The starting design is a nanobody that sits against an HTH merR-type domain-containing protein from Actinomycetota, using its CDR loops and part of its framework. All structures and binding outcomes here are computed, not measured.

Target sequence: MTAPRYVLARRPEMQLDVFARRCGLHPDMVRRLVALGLLACSRDAGGQPMFEPSALATVARIQRLRRGLGLNYAAIGLVLDLLDRIDELESASRRRRTSLWTSTS

Starting design: EVQLQESGGGLVQAGGSLRLSCAASGRTDRIASIGWFRQAPGKEREFVAEIQWFRGNTYYADSVKGRFTISRDNAKNTVYLQMNSLKPEDTAVYYCAAITLESGGFAYWGQGTQVTVSS

The predicted pose of the binder on its target:
């Protein structure tokens, strides 16, 4: 498998200002989401936040939870944790079934 | 408004271990994360590790992954950096730094503690 790792392996990280514009948020709000632990980022050597494109989806989900359910940020954090747990459990269930299937050899 | 004090630095042989502490005081209710940076002589300060307050996420520089562990003691407002398998290239002044809910970046810094790893 020789997928074009060149593009996929590069981290098309966005600096804070660019990312905030893409989200339609003020940079201070993005900083707040990071500070609350709701939005993951990487850190460059100087400690500045850098954002992968997948973080755009995370922000969109946060905004949907706020707008649609009126949740405060603490409740949003809980919901995100629960969704992550569900994904983890579903992945484990697939592995167990796959393991039983493949172990017949 | 947040004051940080590092401790635990010193001299250690290569392959050894050392535990740094960062004690926070002042407006600790506003802390969002604490991280560690290091600066070797003649080099720029570099990010080492970070622990976030609200969700407990940790982040590490690639050069220290698997060897260093950041943790916190909520009861004492103290963050620890456990440094294992130390190498001479880990020799540096280590600083802890804090992000607050207002700052958006690492705005509060300790005085630094020297770590020296001898070969």

Numbering runs sequentially along each chain, not by an antibody scheme. Residues are the binder's unless marked as the target's.

Framework F37 rests on target G47, while F47 lies against target R43 and shares a backbone hydrogen bond with target A45. E50 and R55 form salt bridges with target R43 and D81, respectively. A32, F54 and F106 lean on target A35, L36 and R43, in that order, and Q52 hydrogen-bonds to the backbone of target V34.

## Trial 1: Position 105

Any binding penalty from G to R at position 105? Prediction: None; it's a bonus.

This CDR3 glycine has no lasting contact. Arginine forms a salt bridge with target D28 and lies along target R31, apparently outweighing the nearby like charge. F47 also gains contact with target G47. This variant becomes the running best.

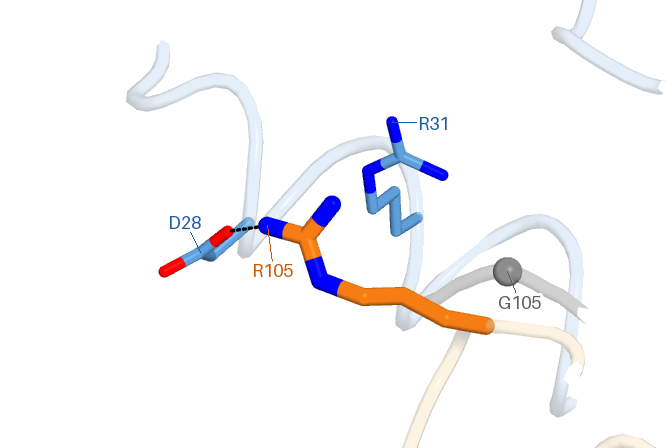
G to R at position 105 near target D28 and R31, with the old side chain gray, the new orange and target residues blue. In every panel, a dashed line is a polar contact in that particular model; the description keeps to bonds found in a majority of the models.

## Trial 2: Position 57

Does N to L at position 57 give better affinity than the running best has? Prediction: No, about equal affinity.

Both side chains only graze target A40, so this CDR2 site probably offers leucine little to bury. N57 stays.

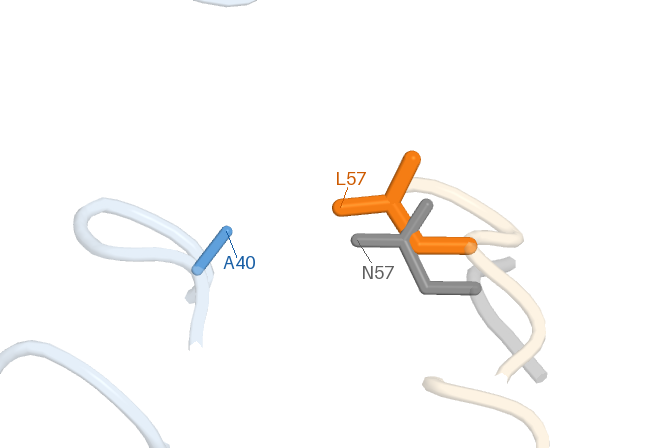
N to L at position 57, with target A40.

## Trial 3: Position 50

What's E to T at position 50 likely to do to binding? Prediction: Likely diminish it greatly.

Threonine is short and neutral, unable to replace the CDR2 glutamate's salt bridge with target R43. No reliable pose emerges, suggesting that this charge pair anchors the interface. E50 stays.

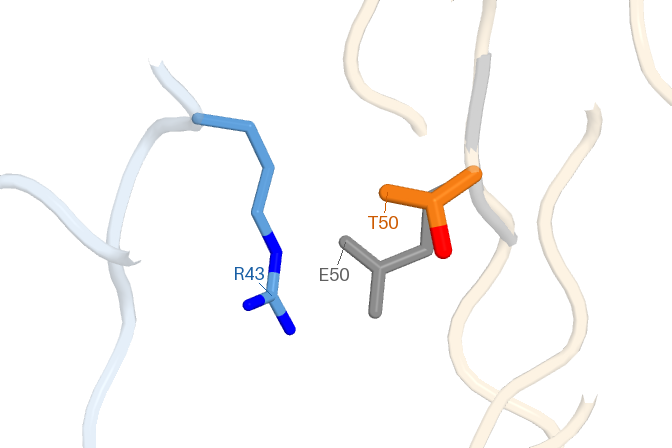
E to T at position 50, overlaid on the earlier pose, with target R43.

## Trial 4: Position 106

Any binding penalty from F to W at position 106? Prediction: None; it's a bonus.

Phenylalanine in CDR3 rests on target R43. Tryptophan keeps that contact, reaches target G47 and hydrogen-bonds to its backbone, plausibly through the ring NH that phenylalanine lacks. W106 is carried forward.

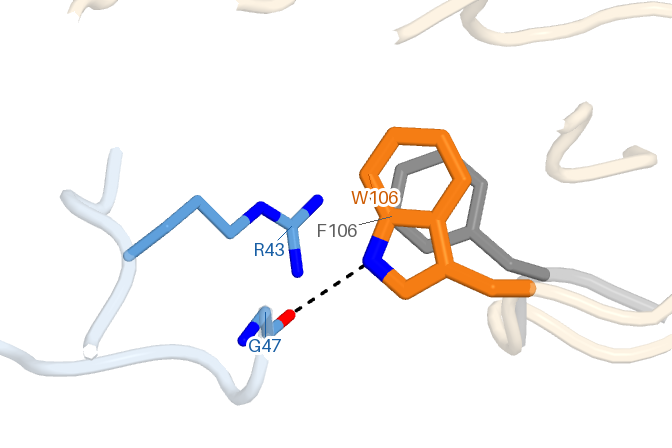
F to W at position 106, with target R43 and G47.

## Trial 5: Position 59

Does Y to D at position 59 improve affinity over the running best? Prediction: No, far poorer affinity.

The CDR2 tyrosine only brushes target A40 and C41, yet aspartate leaves the pose uncertain. Such slight contacts don't explain this; perhaps the site cannot accommodate a negative charge. Y59 stays.

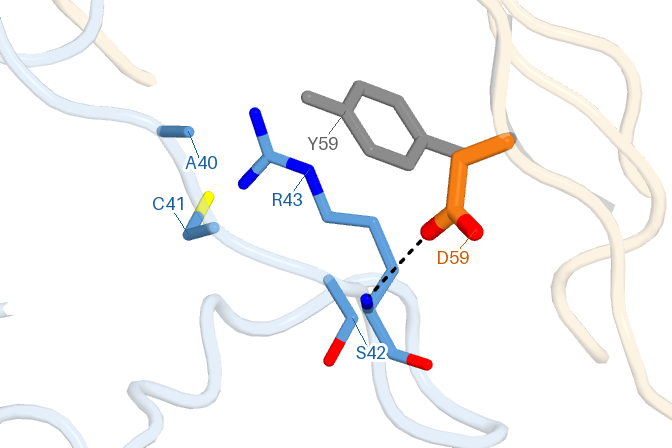
Y to D at position 59, with target A40, C41, S42 and R43.

## Trial 6: Position 104

What's G to D at position 104 likely to do to binding? Prediction: Likely diminish it sharply.

Glycine skims target R31 and A35. Aspartate might seem a partner for that arginine, but no convincing pose results. CDR3 may need glycine's small size or backbone freedom here, and G104 remains.

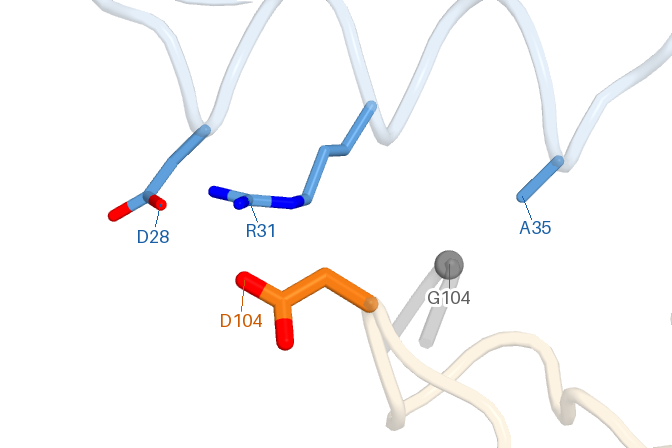
G to D at position 104, with target D28, R31 and A35.

## Trial 7: Position 59

Any binding penalty from Y to F at position 59? Prediction: None, and no bonus either.

Phenylalanine settles against target C41, which tyrosine barely reaches. The hydroxyl appears dispensable, but the closer contact earns no clear gain. The running best stands.

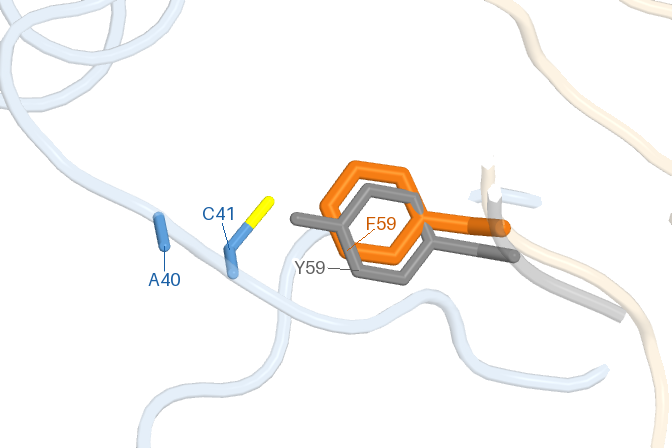
Y to F at position 59, with target A40 and C41.

## Trial 8: Positions 55, 104 and 105

Do R to G at position 55, G to D at 104 and R to Y at 105 together improve affinity? Prediction: No, far poorer affinity.

The substitutions remove the arginines that pair with target D81 and D84 (R55) and D28 (R105), and the pose becomes unreliable. Since D104 alone has that effect, we cannot assign either arginine a share. None is kept.

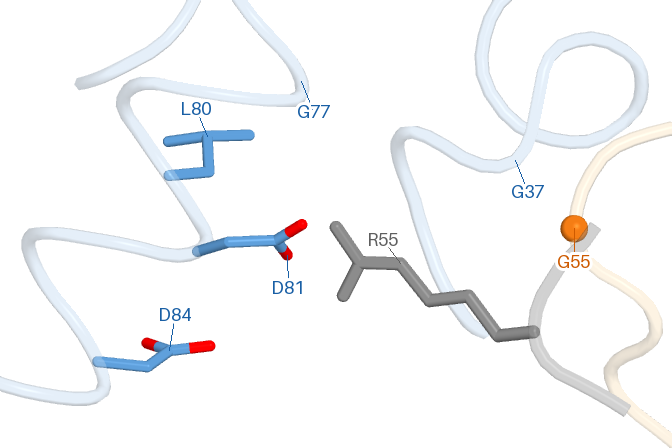
R to G at position 55, with target G37, G77, L80, D81 and D84.

## Trial 9: Positions 29, 100 and 105

What are D to S at position 29, T to I at 100 and R to Q at 105 likely to do to binding? Prediction: Likely diminish it.

Position 29 in CDR1 has no stable contact either way, and I100 loses threonine's faint touch on target A35. Q105 still lies against target R31 but gives up the salt bridge with target D28. That may contribute, though nothing isolates it. The set is dropped.

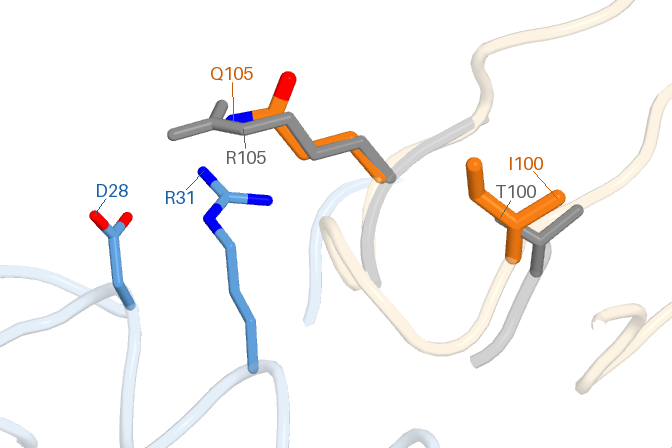
R to Q at position 105 and T to I at 100, with target D28 and R31.

## Trial 10: Position 59

Any binding penalty from Y to V at position 59? Prediction: None; it's a bonus.

Where tyrosine grazes target A40 and C41, valine nestles against target S42 and R43. A compact, branched, nonpolar side chain seems to fit this strand better than a ring or a charge. V59 joins the running best.

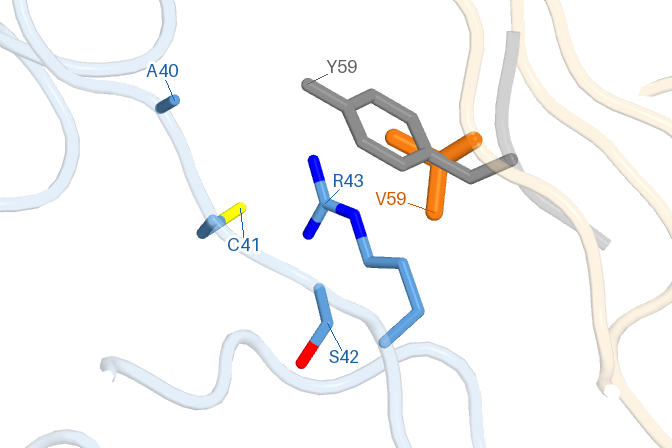
Y to V at position 59, with target A40, C41, S42 and R43.

## Trial 11: Positions 99, 101 and 104

Do I to D at position 99, L to V at 101 and G to E at 104 improve affinity? Prediction: No, far poorer affinity.

Beforehand, L101 presses on target L36, while I99 and G104 brush target R43 and R31, respectively. Afterward, no dependable pose is found. The shorter side chain at 101 or either new charge in CDR3 could be responsible. All are discarded.

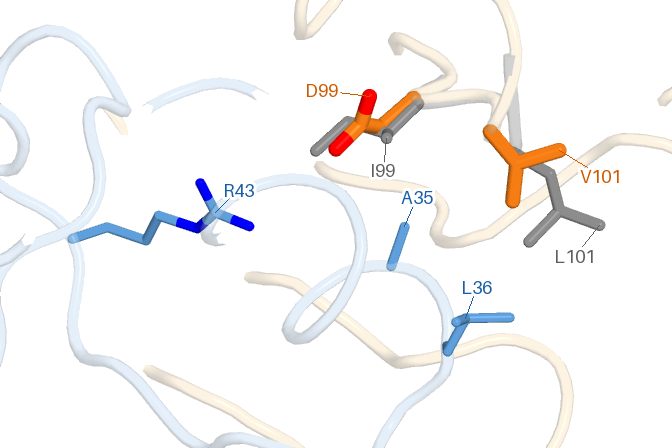
L to V at position 101 and I to D at 99, overlaid on the earlier pose, with target A35, L36 and R43.

## Trial 12: Positions 50, 55 and 104

What are E to G at position 50, R to N at 55 and G to Q at 104 likely to do to binding? Prediction: Likely diminish it greatly.

The charges that pair with target R43 and D81 disappear, along with the glycine beside target R31, and the pose is unresolved. Trials 3 and 6 make positions 50 and 104 suspects, leaving R55's role unclear. The running best stands.

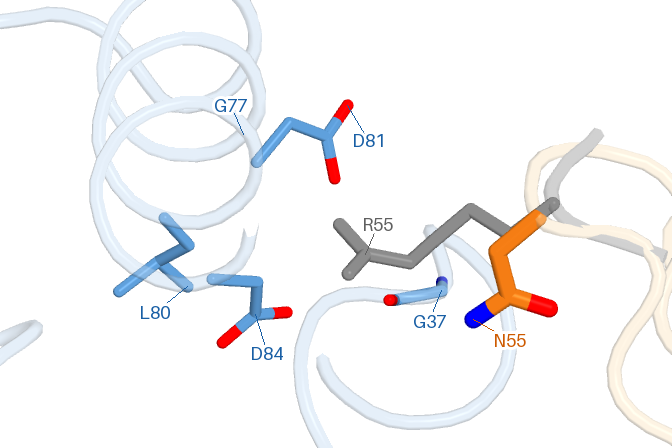
R to N at position 55, overlaid on the earlier pose, with target G37, G77, L80, D81 and D84.

## Trial 13: Position 59

Any binding penalty from V to I at position 59? Prediction: None, and no bonus either.

Isoleucine keeps contact with target R43 and trades target S42 for C41. Both side chains branch near the backbone, which may be why they serve similarly. V59 stays.

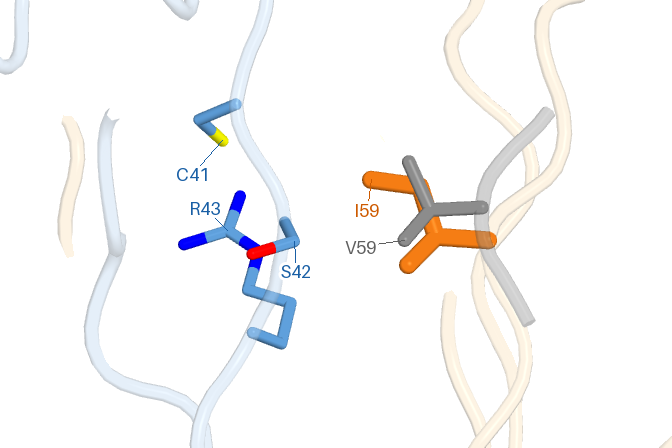
V to I at position 59, with target C41, S42 and R43.

## Trial 14: Position 106

Does W to H at position 106 improve affinity over the running best? Prediction: No, far poorer affinity.

Histidine scarcely reaches target R43 and G47 and loses the hydrogen bond to the latter's backbone. Q52 regains its bond to the backbone of target V34, apparently without compensating. A larger, less polar ring seems necessary, and W106 stays.

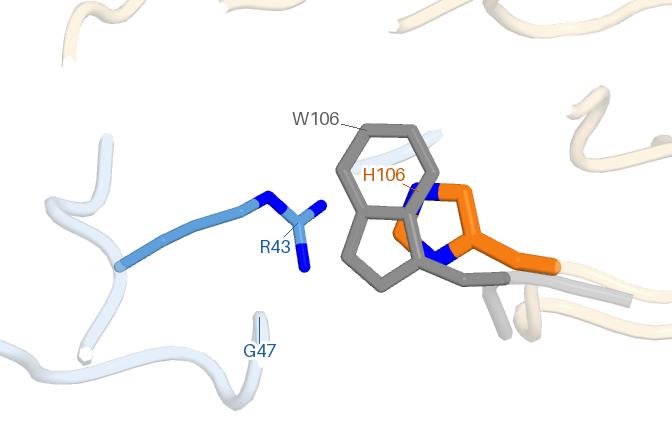
W to H at position 106, with target R43 and G47.

## Trial 15: Positions 50, 103 and 106

What are E to I at position 50, S to W at 103 and W to E at 106 likely to do to binding? Prediction: Likely diminish it sharply.

The binder shifts to a different pose. E50 and W106 no longer hold target R43; instead, I50 meets target A75 and L78, and E106 pairs with target R64 and touches target L69. Position 103 moves from grazing target R31 to resting on target R61. These contacts seem a poor exchange, and the set is dropped.

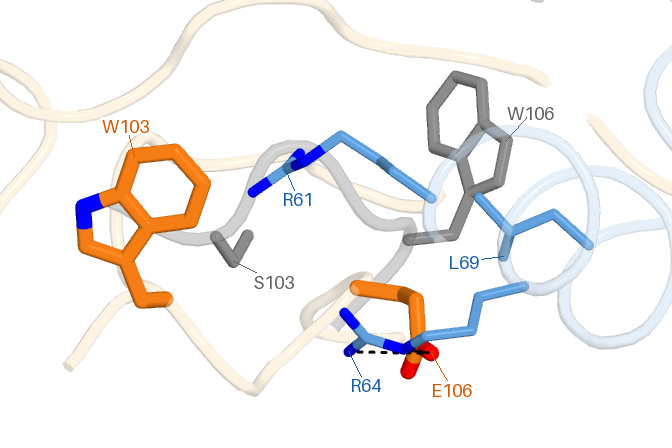
W to E at position 106 and S to W at 103, with the old binder overlaid on the new pose, near target R61, R64 and L69.

## Trial 16: Positions 52, 54 and 99

Any binding penalty from Q to N at position 52, F to I at 54 and I to L at 99? Prediction: None; it's a bonus.

In the running best, all three make only glancing contacts. Now N52 hydrogen-bonds to the backbone of target A35, I54 rests on target L36, and L99 rests on target A35. The gain plausibly reflects a closer fit around this nonpolar helical patch, though no single substitution can be credited. All are carried forward.

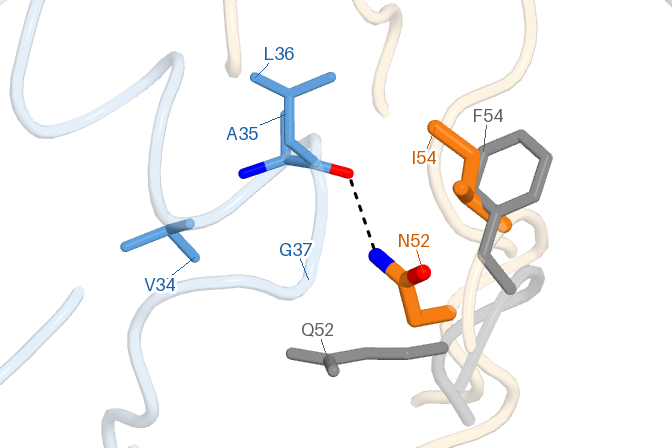
Q to N at position 52 and F to I at 54, with target V34, A35, L36 and G37.

## Trial 17: Position 105

Does R to H at position 105 improve affinity over the running best? Prediction: No, about equal affinity.

Histidine keeps contact with target R31 but loses the salt bridge with target D28, and W106 slips off target R43. Relief from repulsion by target R31 may offset these losses. The salt bridge therefore looks replaceable, though R105 stays.

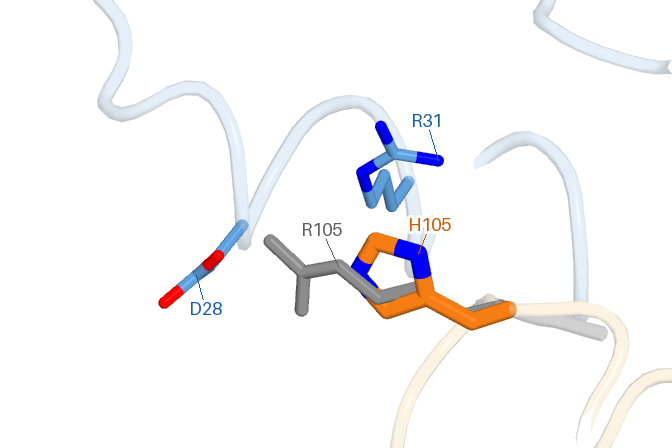
R to H at position 105, with target D28 and R31.

## What this target wants

The overall best comes from trial 16 and carries N52, I54, V59, L99, R105 and W106. It has a confidently modelled interface and is predicted to bind far better than the start.

Final design: EVQLQESGGGLVQAGGSLRLSCAASGRTDRIASIGWFRQAPGKEREFVAEINWIRGNTVYADSVKGRFTISRDNAKNTVYLQMNSLKPEDTAVYYCAALTLESGRWAYWGQGTQVTVSS

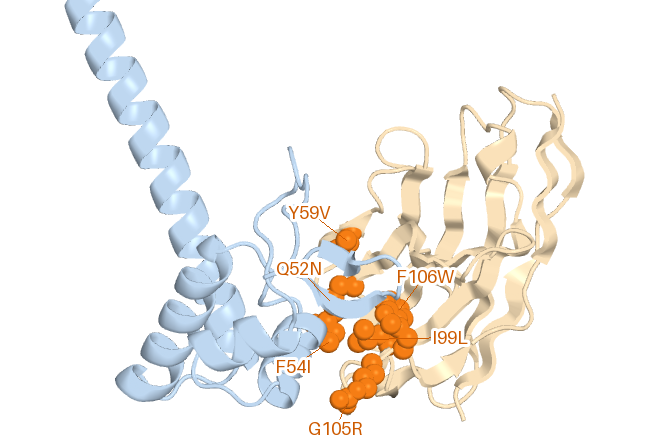
The final complex, with the target pale blue, the binder pale orange and side chains that differ from the start as orange spheres.

The predictions favor surrounding target R43 with an acid at 50, tryptophan at 106 and valine or isoleucine at 59, supported by framework F37 and F47 near target G47. They favor nonpolar A32, I54, L99 and L101 over target A35 and L36, with N52 bonding to the backbone there, although these positions are not tested singly. R55, paired with target D81, is likewise changed only in combination. At 105, arginine or histidine can lie along target R31.

The predictions argue against removing the charge at 50, putting histidine at 106, introducing aspartate at 59, or replacing glycine 104, at least with aspartate.